The starting design was an antibody Fv set against the strands and loops of an EfeO-type cupredoxin-like domain-containing protein from a Gemmatimonadales bacterium. All structures and outcomes described here were computed, not measured.

Target: MHRRSWILVFMLLLAGSACGGSRAETPGPDDNPVLVVVTNNYALAMEISVIGAGTTHRLGTVDPGTSGRFTVPPGMIGGGPLEFRANPPPRANERVQAQSGRILVAPGAIVDFVITPRLFNSTATLRP

Starting design: VH: EVQLQQSGPELVKPGASVKISCKASGYILYGWKFNWMKQSPEKSLEWIGEIYLGTGKTTDNQKFKAKATLTVDKSSSTAYMQLKSLTSEDSAVYYCARNLLSYWGQGTSVTVSS VL: DIVLTQSPASLAVSLGQRATISCRASESVIYEGVNYLQWYQQKPGQPPKVLIYAADYLKSGVPARFSGSGSGTDFSLNIHPVEEDDIAMYFCQQHLKPPWTFGGGTKLEIK

The predicted pose of the binder on its target:
Amino acid sequence: MHRRSWILVFMLLLAGSACGGSRAETPGPDDNPVLVVVTNNYALAMEISVIGAGTTHRLGTVDPGTSGRFTVPPGMIGGGPLEFRANPPPRANERVQAQSGRILVAPGAIVDFVITPRLFNSTATLRP
Amino acid sequence: EVQLQQSGPELVKPGASVKISCKASGYILYGWKFNWMKQSPEKSLEWIGEIYLGTGKTTDNQKFKAKATLTVDKSSSTAYMQLKSLTSEDSAVYYCARNLLSYWGQGTSVTVSS
Amino acid sequence: DIVLTQSPASLAVSLGQRATISCRASESVIYEGVNYLQWYQQKPGQPPKVLIYAADYLKSGVPARFSGSGSGTDFSLNIHPVEEDDIAMYFCQQHLKPPWTFGGGTKLEIK
């Protein structure tokens, strides 16, 4: 069930106008990294992953009540929507996870992924 | 890596008000909350309430609703707690802390003395 | 409100021995298999810091001589072996249901 919207941001990064509906310029991911800032409001430390184009990349762990900042692998930018996930430690014996929903990002974007206290309302948003 | 810096000690008279600040240094985090706690001598900690940095929305412990007012200044990443109509029972160390009380400021001593 | 009752209020332990601090909740602090209970250490003149989250998960950087146990309503903090650096107040805290509440604290001293 998809309650989350994705946000198309790439048009905000372009200074030029396009006749005929196409834009000509996109900053590269290496020059303008995408960051995700994860705030963990759950009771357990959570392992953060990013999923895109059939691949999953582990970003790191965020302790309860704190935040972590991670760079999205540059190769995943521009290949379609991403989804961020948070998984508890294996010992927790739970199939619970937090999922951001699908989100489109452009180079230079900052994503806020907020893990909620009960997980199910967790969401990602783009910073203005 | 985020630091919470609280304002300095306060010595005040009964009936006065005081405003304590708590500044978060580092990056502004979406969903960030400031919590406030009171610690009286020889007493346990009491949670006063929380406030969202981004929206200013509060959740208050009903016990403190008439005593404490929580505000934020989003541009400076600073939370404030105003304590009013002070009595000797309000003499305590007051702490701010982030989400889940995972990291605490250094504390602000408030002494109410005639 | 969920009331947390700690015992003992004060504890004196010889260096190298075991200290055990109890915390009892007036109602269960479990939700979906996770205990919403944290343990804090507060050294003199310092703010509290987290030692244990979710009843028995050691926070990174905390020495392994600290451990937590229990579930539901009955919890313990264990320190073994006790070291001089462990002189502090210890608090349990629940964050299942607002208002967040703390135990009364336990003062650990070395005898």
């Amino acid at each position: 069930m998809h309650r989350r919207s994705w946000i198309l941001v790439f048009m905000l990064l372009l200074a030029g106008s396009a006749c005929g509906g196409s834009r000509a310029e996109t900053p590269g991911p290496d020059d303008n990294p995408v960051l995700v800032v994860v705030t963990n409001n759950y009771a357990l430390a959570m392992e953060i992953s990013v999923i895109g184009a059939g691949t999953t990349h582990r970003l790191g762990t965020v302790d309860p009540g704190t935040s972590g900042r991670f760079t999205v692998p540059p190769g995943m930018i521009g290949g379609g929507p991403l989804e961020f996930r948070a998984n508890p430690p294996p010992r927790a014996n739970e199939r619970v996870q937090a999922q951001s929903g699908r989100i489109l990002v452009a180079p230079g974007a900052i994503v806020d992924f907020v893990i909620t206290p009960r997980l199910f309302n967790s969401t990602a948003t783009l910073r203005p | 890596e985020v630091q919470l810096q609280q304002s300095g000690p306060e010595l005040v008279k009964p009936g006065a008000s005081v405003k304590i600040s708590c500044k978060a240094s580092g990056y502004i985090l979406y969903g960030w909350k400031f919590n406030w706690m009171k610690q009286s001598p020889e007493k346990s900690l009491e949670w006063i309430g929380e406030i969202y940095l981004g929206t200013g929305k509060t959740t208050d412990n009903q016990k403190f609703k008439a005593k404490a007012t929580l505000t934020v200044d989003k541009s400076s990443s600073t939370a404030y707690m105003q304590l009013k109509s002070l009595t000797s029972e309000d003499s305590a160390v007051y702490y701010c802390a982030r989400n889940l009380l995972s990291y605490w400021g250094q504390g602000t001593s408030v002494t109410v003395s005639s | 409100d969920i009331v947390l009752t700690q015992s003992p209020a004060s504890l004196a332990v010889s260096l190298g021995q075991r200290a055990t601090i109890s915390c009892r909740a007036s109602e269960s602090v479990i939700y979906e298999g996770v205990n919403y209970l944290q343990w804090y250490q507060q050294k003199p003149g310092q703010p509290p810091k987290v030692l244990i989250y979710a009843a028995d998960y050691l926070k990174s950087g905390v020495p392994a001589r600290f451990s937590g146990s229990g579930s539901g309503t009955d919890f313990s903090l264990n320190i073994h072996p006790v070291e001089e650096d462990d002189i502090a107040m210890y608090f349990c805290q629940q964050h299942l249901k607002p208002p967040w509440t703390f135990g009364g604290g336990t003062k650990l001293e070395i005898k």

Numbering runs sequentially along each chain, not by an antibody scheme. Heavy-chain CDR-H3 lay against target Asn41, Pro64, Gly65 and Thr66, while CDR-H1 rested on the strands. The light chain covered target Ala43 and Leu44 and reached two loop arginines, Arg91 and Arg118.

## Step 1: Ser102 and Tyr36

What heavy-chain Ser102His/light-chain Tyr36Gln did to predicted binding was weaken it, and neither edit was kept. In CDR-H3, Ser102 had hydrogen-bonded to the backbone of target Gly65; histidine bonded to that of Pro64 instead, and heavy-chain Arg98 lost its own bond to Gly65. In CDR-L1, Tyr36 had rested against target Ala43 and Arg118, whereas glutamine only grazed Ala43. Either the altered bonding or the missing ring could have been responsible.

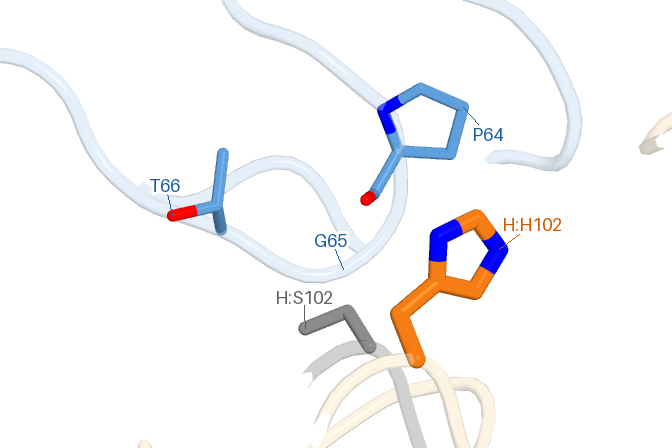
Heavy-chain Ser102His beside target Pro64, Gly65 and Thr66, with the old side chain gray, the new one orange and the target residues blue. Throughout, dashed lines are the polar contacts of just the one model drawn; the text counts only contacts that most of the models share.

## Step 2: Ile28 and Leu96

Against the best design so far, heavy-chain Ile28Thr/light-chain Leu96Asp was predicted to give a better binder, and both edits were carried forward. Asp96 in CDR-L3 kept the backbone hydrogen bond to target Arg118 and added a salt bridge, while light-chain Tyr36 gained a hydrogen bond to the same arginine. Position 28 only brushed target Arg127 before and after. Charge pairing was therefore the likelier explanation, although it was not tested alone.

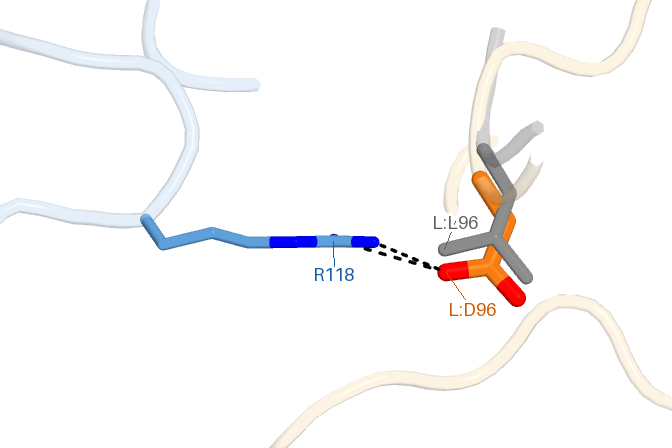
Light-chain Leu96Asp beside target Arg118.

## Step 3: Leu100 and Tyr53

The heavy-chain Leu100Tyr/light-chain Tyr53Ile variant was predicted to bind far less strongly than the best design so far and was dropped. Leu100 in CDR-H3 had nestled against target Asn41, Pro64 and Gly65, and framework Tyr53 against Leu44, Ala45 and Pro64. The variant could not be placed reliably, so crowding by the new tyrosine and lost coverage from the smaller isoleucine remained conjectures.

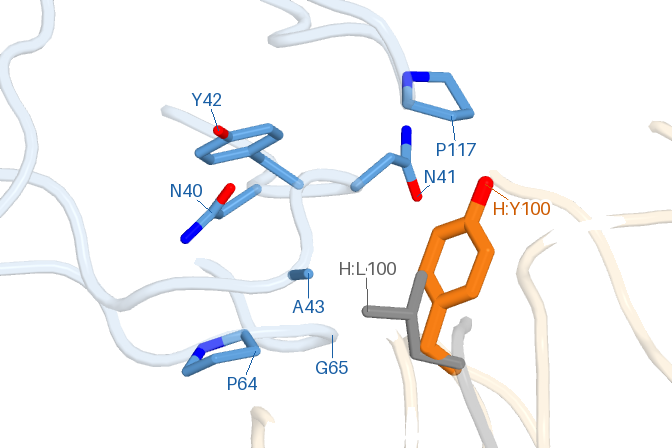
Heavy-chain Leu100Tyr laid onto the earlier design's pose, among target residues including Asn41, Pro64 and Gly65.

## Step 4: Tyr31 and Tyr57

The computed effect of light-chain Tyr31Val/Tyr57Pro was to weaken binding, so both tyrosines stayed. Valine in CDR-L1 lost the contact with target Arg118. In CDR-L2, Tyr57 had lain against target Leu44 and Arg91 and hydrogen-bonded to the latter; proline merely skimmed Leu44, which also lost its contact with light-chain Tyr53. The shorter side chains probably lacked the reach of the aromatic rings.

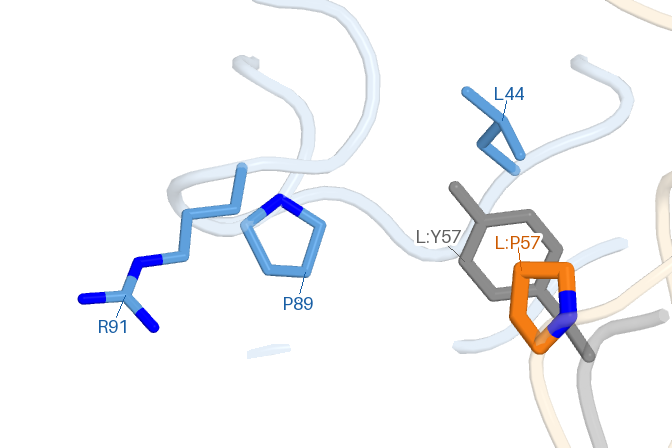
Light-chain Tyr57Pro with target Leu44, Pro89 and Arg91.

## Step 5: Arg98, Ser102 and Val34

Compared with the best design so far, heavy-chain Arg98Gly/Ser102Lys with light-chain Val34Arg was predicted to leave a much poorer binder and was discarded. Arg34 in CDR-L1 stayed on target Leu44 and added a hydrogen bond to Tyr42 and a salt bridge to Glu94. However, Gly98 gave up target Thr66, and Lys102 lost the bond to the Gly65 backbone. Light-chain Tyr36 and Tyr53 also released target Arg118 and Leu44, respectively. The new polar contacts apparently could not repay these losses.

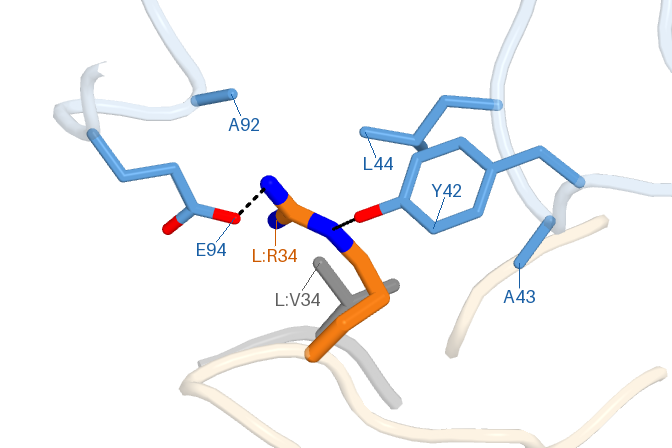
Light-chain Val34Arg near target Tyr42, Leu44 and Glu94.

## Step 6: Leu100 and His95

With heavy-chain Leu100Asn/light-chain His95Tyr, modelled binding was far weaker than for the best design so far, and the pair was rejected. Asn100 gained a hydrogen bond to the backbone of target Tyr42 but lost leucine's contact with Pro64. Tyr95 in CDR-L3 met target Ala43 as histidine had, while light-chain Ala54 parted from Leu44. Burying an amide in place of leucine may have been costly, as may the larger ring at 95.

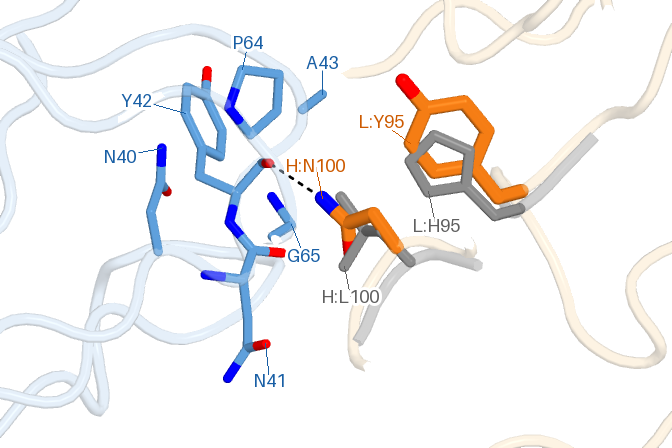
Heavy-chain Leu100Asn/light-chain His95Tyr with target Asn41, Tyr42, Ala43, Pro64 and Gly65.

## Step 7: Lys33 and Tyr53

What heavy-chain Lys33Glu/light-chain Tyr53Trp did to predicted binding was weaken it sharply, and neither edit was retained. Position 33 in CDR-H1 made only glancing contact either way. Trp53 held target Pro64 but exchanged Leu44 and Ala45 for Gly65, and the binder shifted. Heavy-chain Asn99 lost its hydrogen bond to target Asn41, and neighbouring Leu100 came away from Asn41 and Pro64. The bulky indole may have displaced CDR-H3, though the charge reversal could also have contributed.

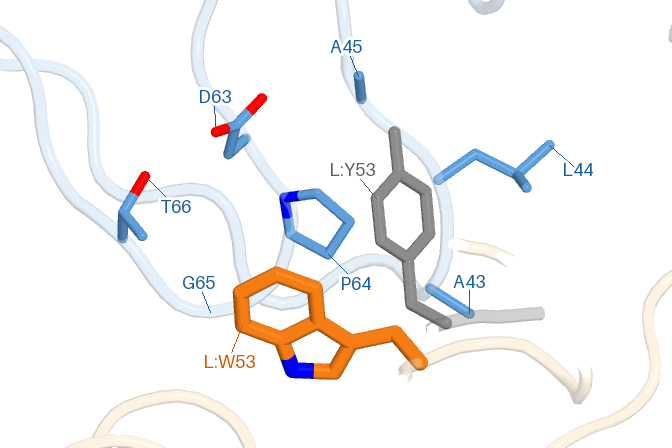
Light-chain Tyr53Trp beside target Leu44, Ala45, Pro64 and Gly65.

## Step 8: Tyr27, Trp32 and Tyr36

Against the best design so far, heavy-chain Tyr27Ser/Trp32Leu with light-chain Tyr36Phe was predicted to make a better binder, and all three edits were adopted. Without the hydroxyl, Phe36 lost hydrogen bonds to target Arg118 and the Pro117 backbone, and lay against Tyr42 and Ala43. In CDR-H1, Ser27 gave up tyrosine's packing against target Val37 and Arg69, Leu32 lost a faint contact with Ser67, and the backbone of Tyr30 gained a hydrogen bond to Thr39. Smaller side chains may have let that loop settle, and phenylalanine may have suited its nonpolar neighbours, but their contributions could not be separated.

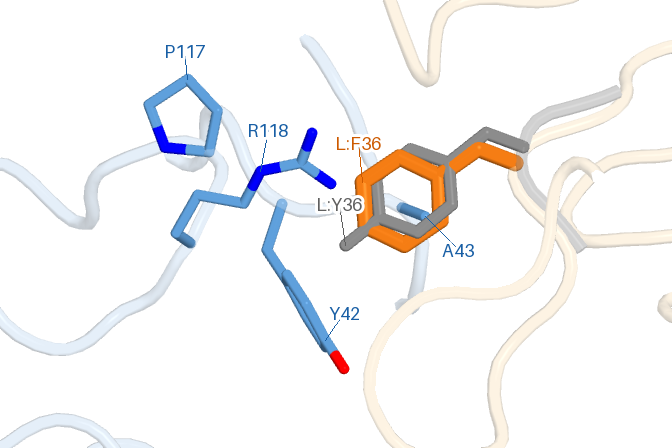
Light-chain Tyr36Phe with target Tyr42, Ala43, Pro117 and Arg118.

## Step 9: Gly31 and His95

The heavy-chain Gly31Val/light-chain His95Tyr variant was expected to bind much less strongly than the best design so far and was set aside. Gly31 in CDR-H1 had just reached target Thr39, and His95 had rested on Ala43. No dependable model showed the new contacts. Tyr95 had now appeared in two large setbacks, which cast suspicion on it, but valine might equally have strained a backbone shape open to glycine.

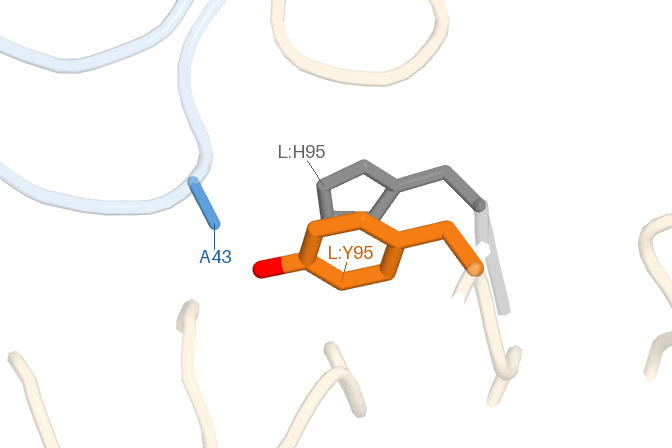
Light-chain His95Tyr beside target Ala43.

## Step 10: Asn99, Tyr31 and Phe36

The predicted effect of heavy-chain Asn99Lys with light-chain Tyr31His/Phe36Tyr was to weaken binding greatly, and the edits were dropped. Lys99 lost asparagine's hydrogen bond to target Asn41, bonding instead to Ser67 and lying along Thr39, Gly65 and Thr66. Heavy-chain Arg98 lost its hold on Thr66. Since His31 and the restored Tyr36 both engaged target Arg118, the disturbance in CDR-H3 seemed the likelier cause.

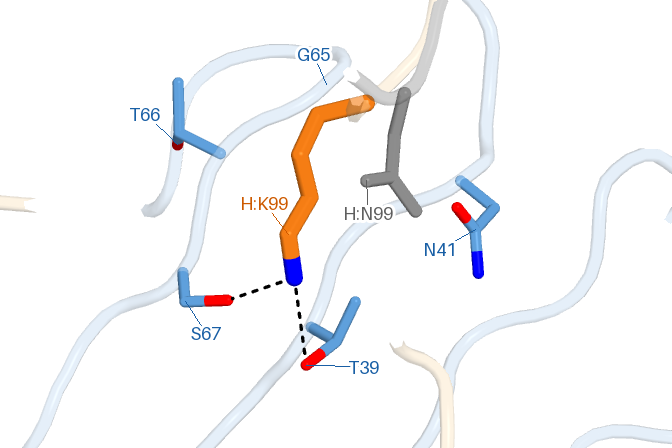
Heavy-chain Asn99Lys among target Thr39, Asn41, Gly65, Thr66 and Ser67.

## Step 11: Ser102 and Asp96

Relative to the best design so far, heavy-chain Ser102His/light-chain Asp96Pro was predicted to leave a far poorer binder and was not kept. Ser102 had bonded to the backbone of target Gly65, and Asp96 had paired with Arg118. The variant's placement was uncertain, but proline cannot form a salt bridge, and histidine had already failed to preserve serine's bond in step 1.

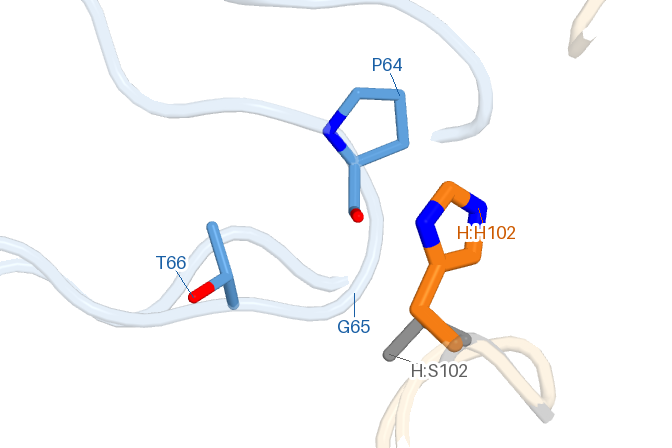
Heavy-chain Ser102His with target Pro64, Gly65 and Thr66.

## Step 12: Tyr30 and Phe36

The heavy-chain Tyr30Arg/light-chain Phe36Gly variant was computed to bind far less strongly than the best design so far and was discarded. Arg30 still touched target Asp112 but formed no salt bridge, and the backbone bond to Thr39 disappeared. Gly36 lost the ring's contacts with target Tyr42 and Ala43. New hydrogen bonds from heavy-chain Ser27 and Thr28 to target Arg69 and Arg127, respectively, apparently did not compensate.

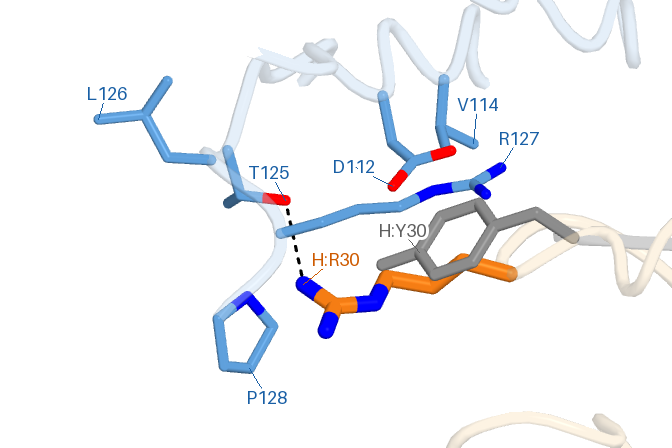
Heavy-chain Tyr30Arg near target Asp112, Val114, Thr125 and Arg127.

## Step 13: Asn99, Asp56 and Asp96

What heavy-chain Asn99Leu with light-chain Asp56Gly/Asp96Pro did to modelled binding was weaken it severely, and none of the edits was kept. They removed the side chains that had hydrogen-bonded to target Asn41 and formed salt bridges with Arg91 and Arg118, respectively. With no trustworthy structure for the variant, the loss could not be traced to any one of them.

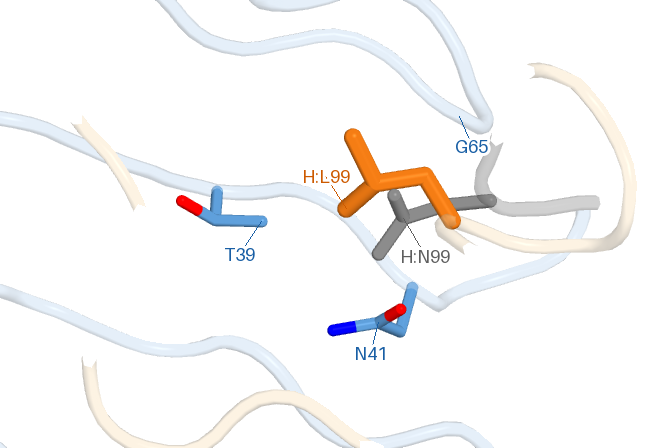
Heavy-chain Asn99Leu beside target Thr39, Asn41 and Gly65.

## Step 14: Lys33 and Asp56

Against the best design so far, heavy-chain Lys33His/light-chain Asp56Gln was predicted to yield a better binder, and both edits were kept. Position 33 had no lasting target contact before or after. Gln56 in CDR-L2 surrendered the salt bridge to target Arg91 and only brushed Asn93 and Glu94. Light-chain Tyr57 left target Arg91 for Ala92 and a hydrogen bond to the Asn93 backbone, while light-chain Val34 gained contact with Glu94. Releasing the salt bridge may have allowed a closer fit to this loop, although an indirect effect of His33 was also possible.

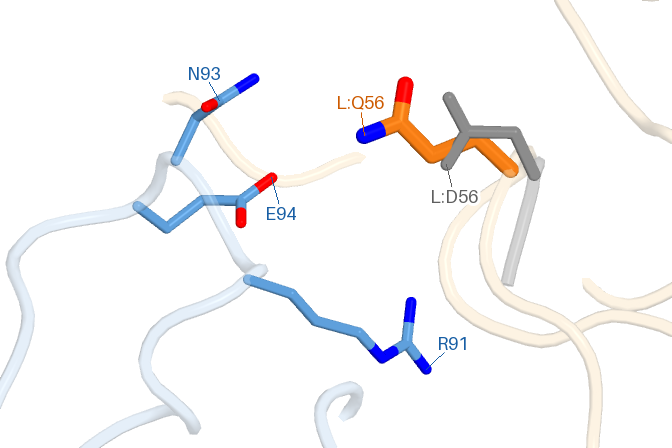
Light-chain Asp56Gln with target Arg91, Asn93 and Glu94.

## The resulting design

Step 14 gave the best design overall, with a confidently modelled interface and predicted binding far better than at the start. It carried heavy-chain Tyr27Ser/Ile28Thr/Trp32Leu/Lys33His and light-chain Tyr36Phe/Asp56Gln/Leu96Asp.

Final design: VH: EVQLQQSGPELVKPGASVKISCKASGSTLYGLHFNWMKQSPEKSLEWIGEIYLGTGKTTDNQKFKAKATLTVDKSSSTAYMQLKSLTSEDSAVYYCARNLLSYWGQGTSVTVSS VL: DIVLTQSPASLAVSLGQRATISCRASESVIYEGVNFLQWYQQKPGQPPKVLIYAAQYLKSGVPARFSGSGSGTDFSLNIHPVEEDDIAMYFCQQHDKPPWTFGGGTKLEIK

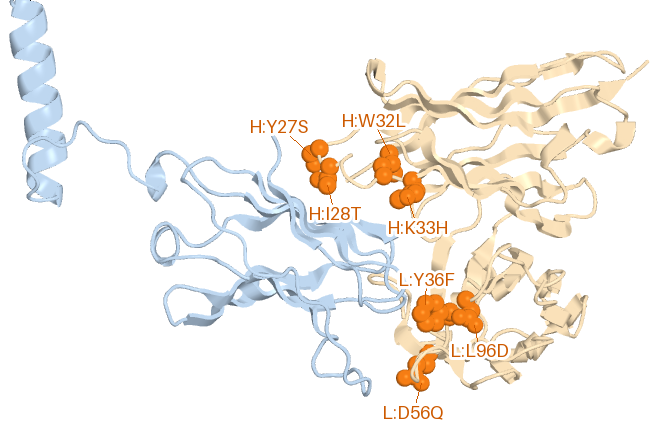
The whole final complex, with the target pale blue, the binder pale orange and the side chains that differ from the start as orange spheres.

## What the target favored

Because edits always came in groups, preferences at single positions remained inferences. In the heavy chain, the predictions favored leaving CDR-H3 intact: Arg98 against target Thr66, the Asn99 amide bonded to Asn41, nonpolar Leu100 against Asn41, Pro64 and Gly65, and small Ser102 bonded to the Gly65 backbone. They also favored smaller side chains at 27 and 32, with Tyr30 retained against target Thr39 and Asp112.

In the light chain, they favored acidic Asp96 and aromatic Tyr31 at target Arg118, Phe36 and His95 on Ala43, and tyrosines at 53 and 57 around Leu44. Neutral Gln56 suited the design in which Tyr57 engaged target Ala92 to Glu94.

The predictions disfavored variants that put long or bulky side chains into CDR-H3, stripped light-chain aromatic rings, enlarged those at 53 or 95, or placed proline in contacting loops. New hydrogen bonds or salt bridges did not rescue designs that had lost these central contacts.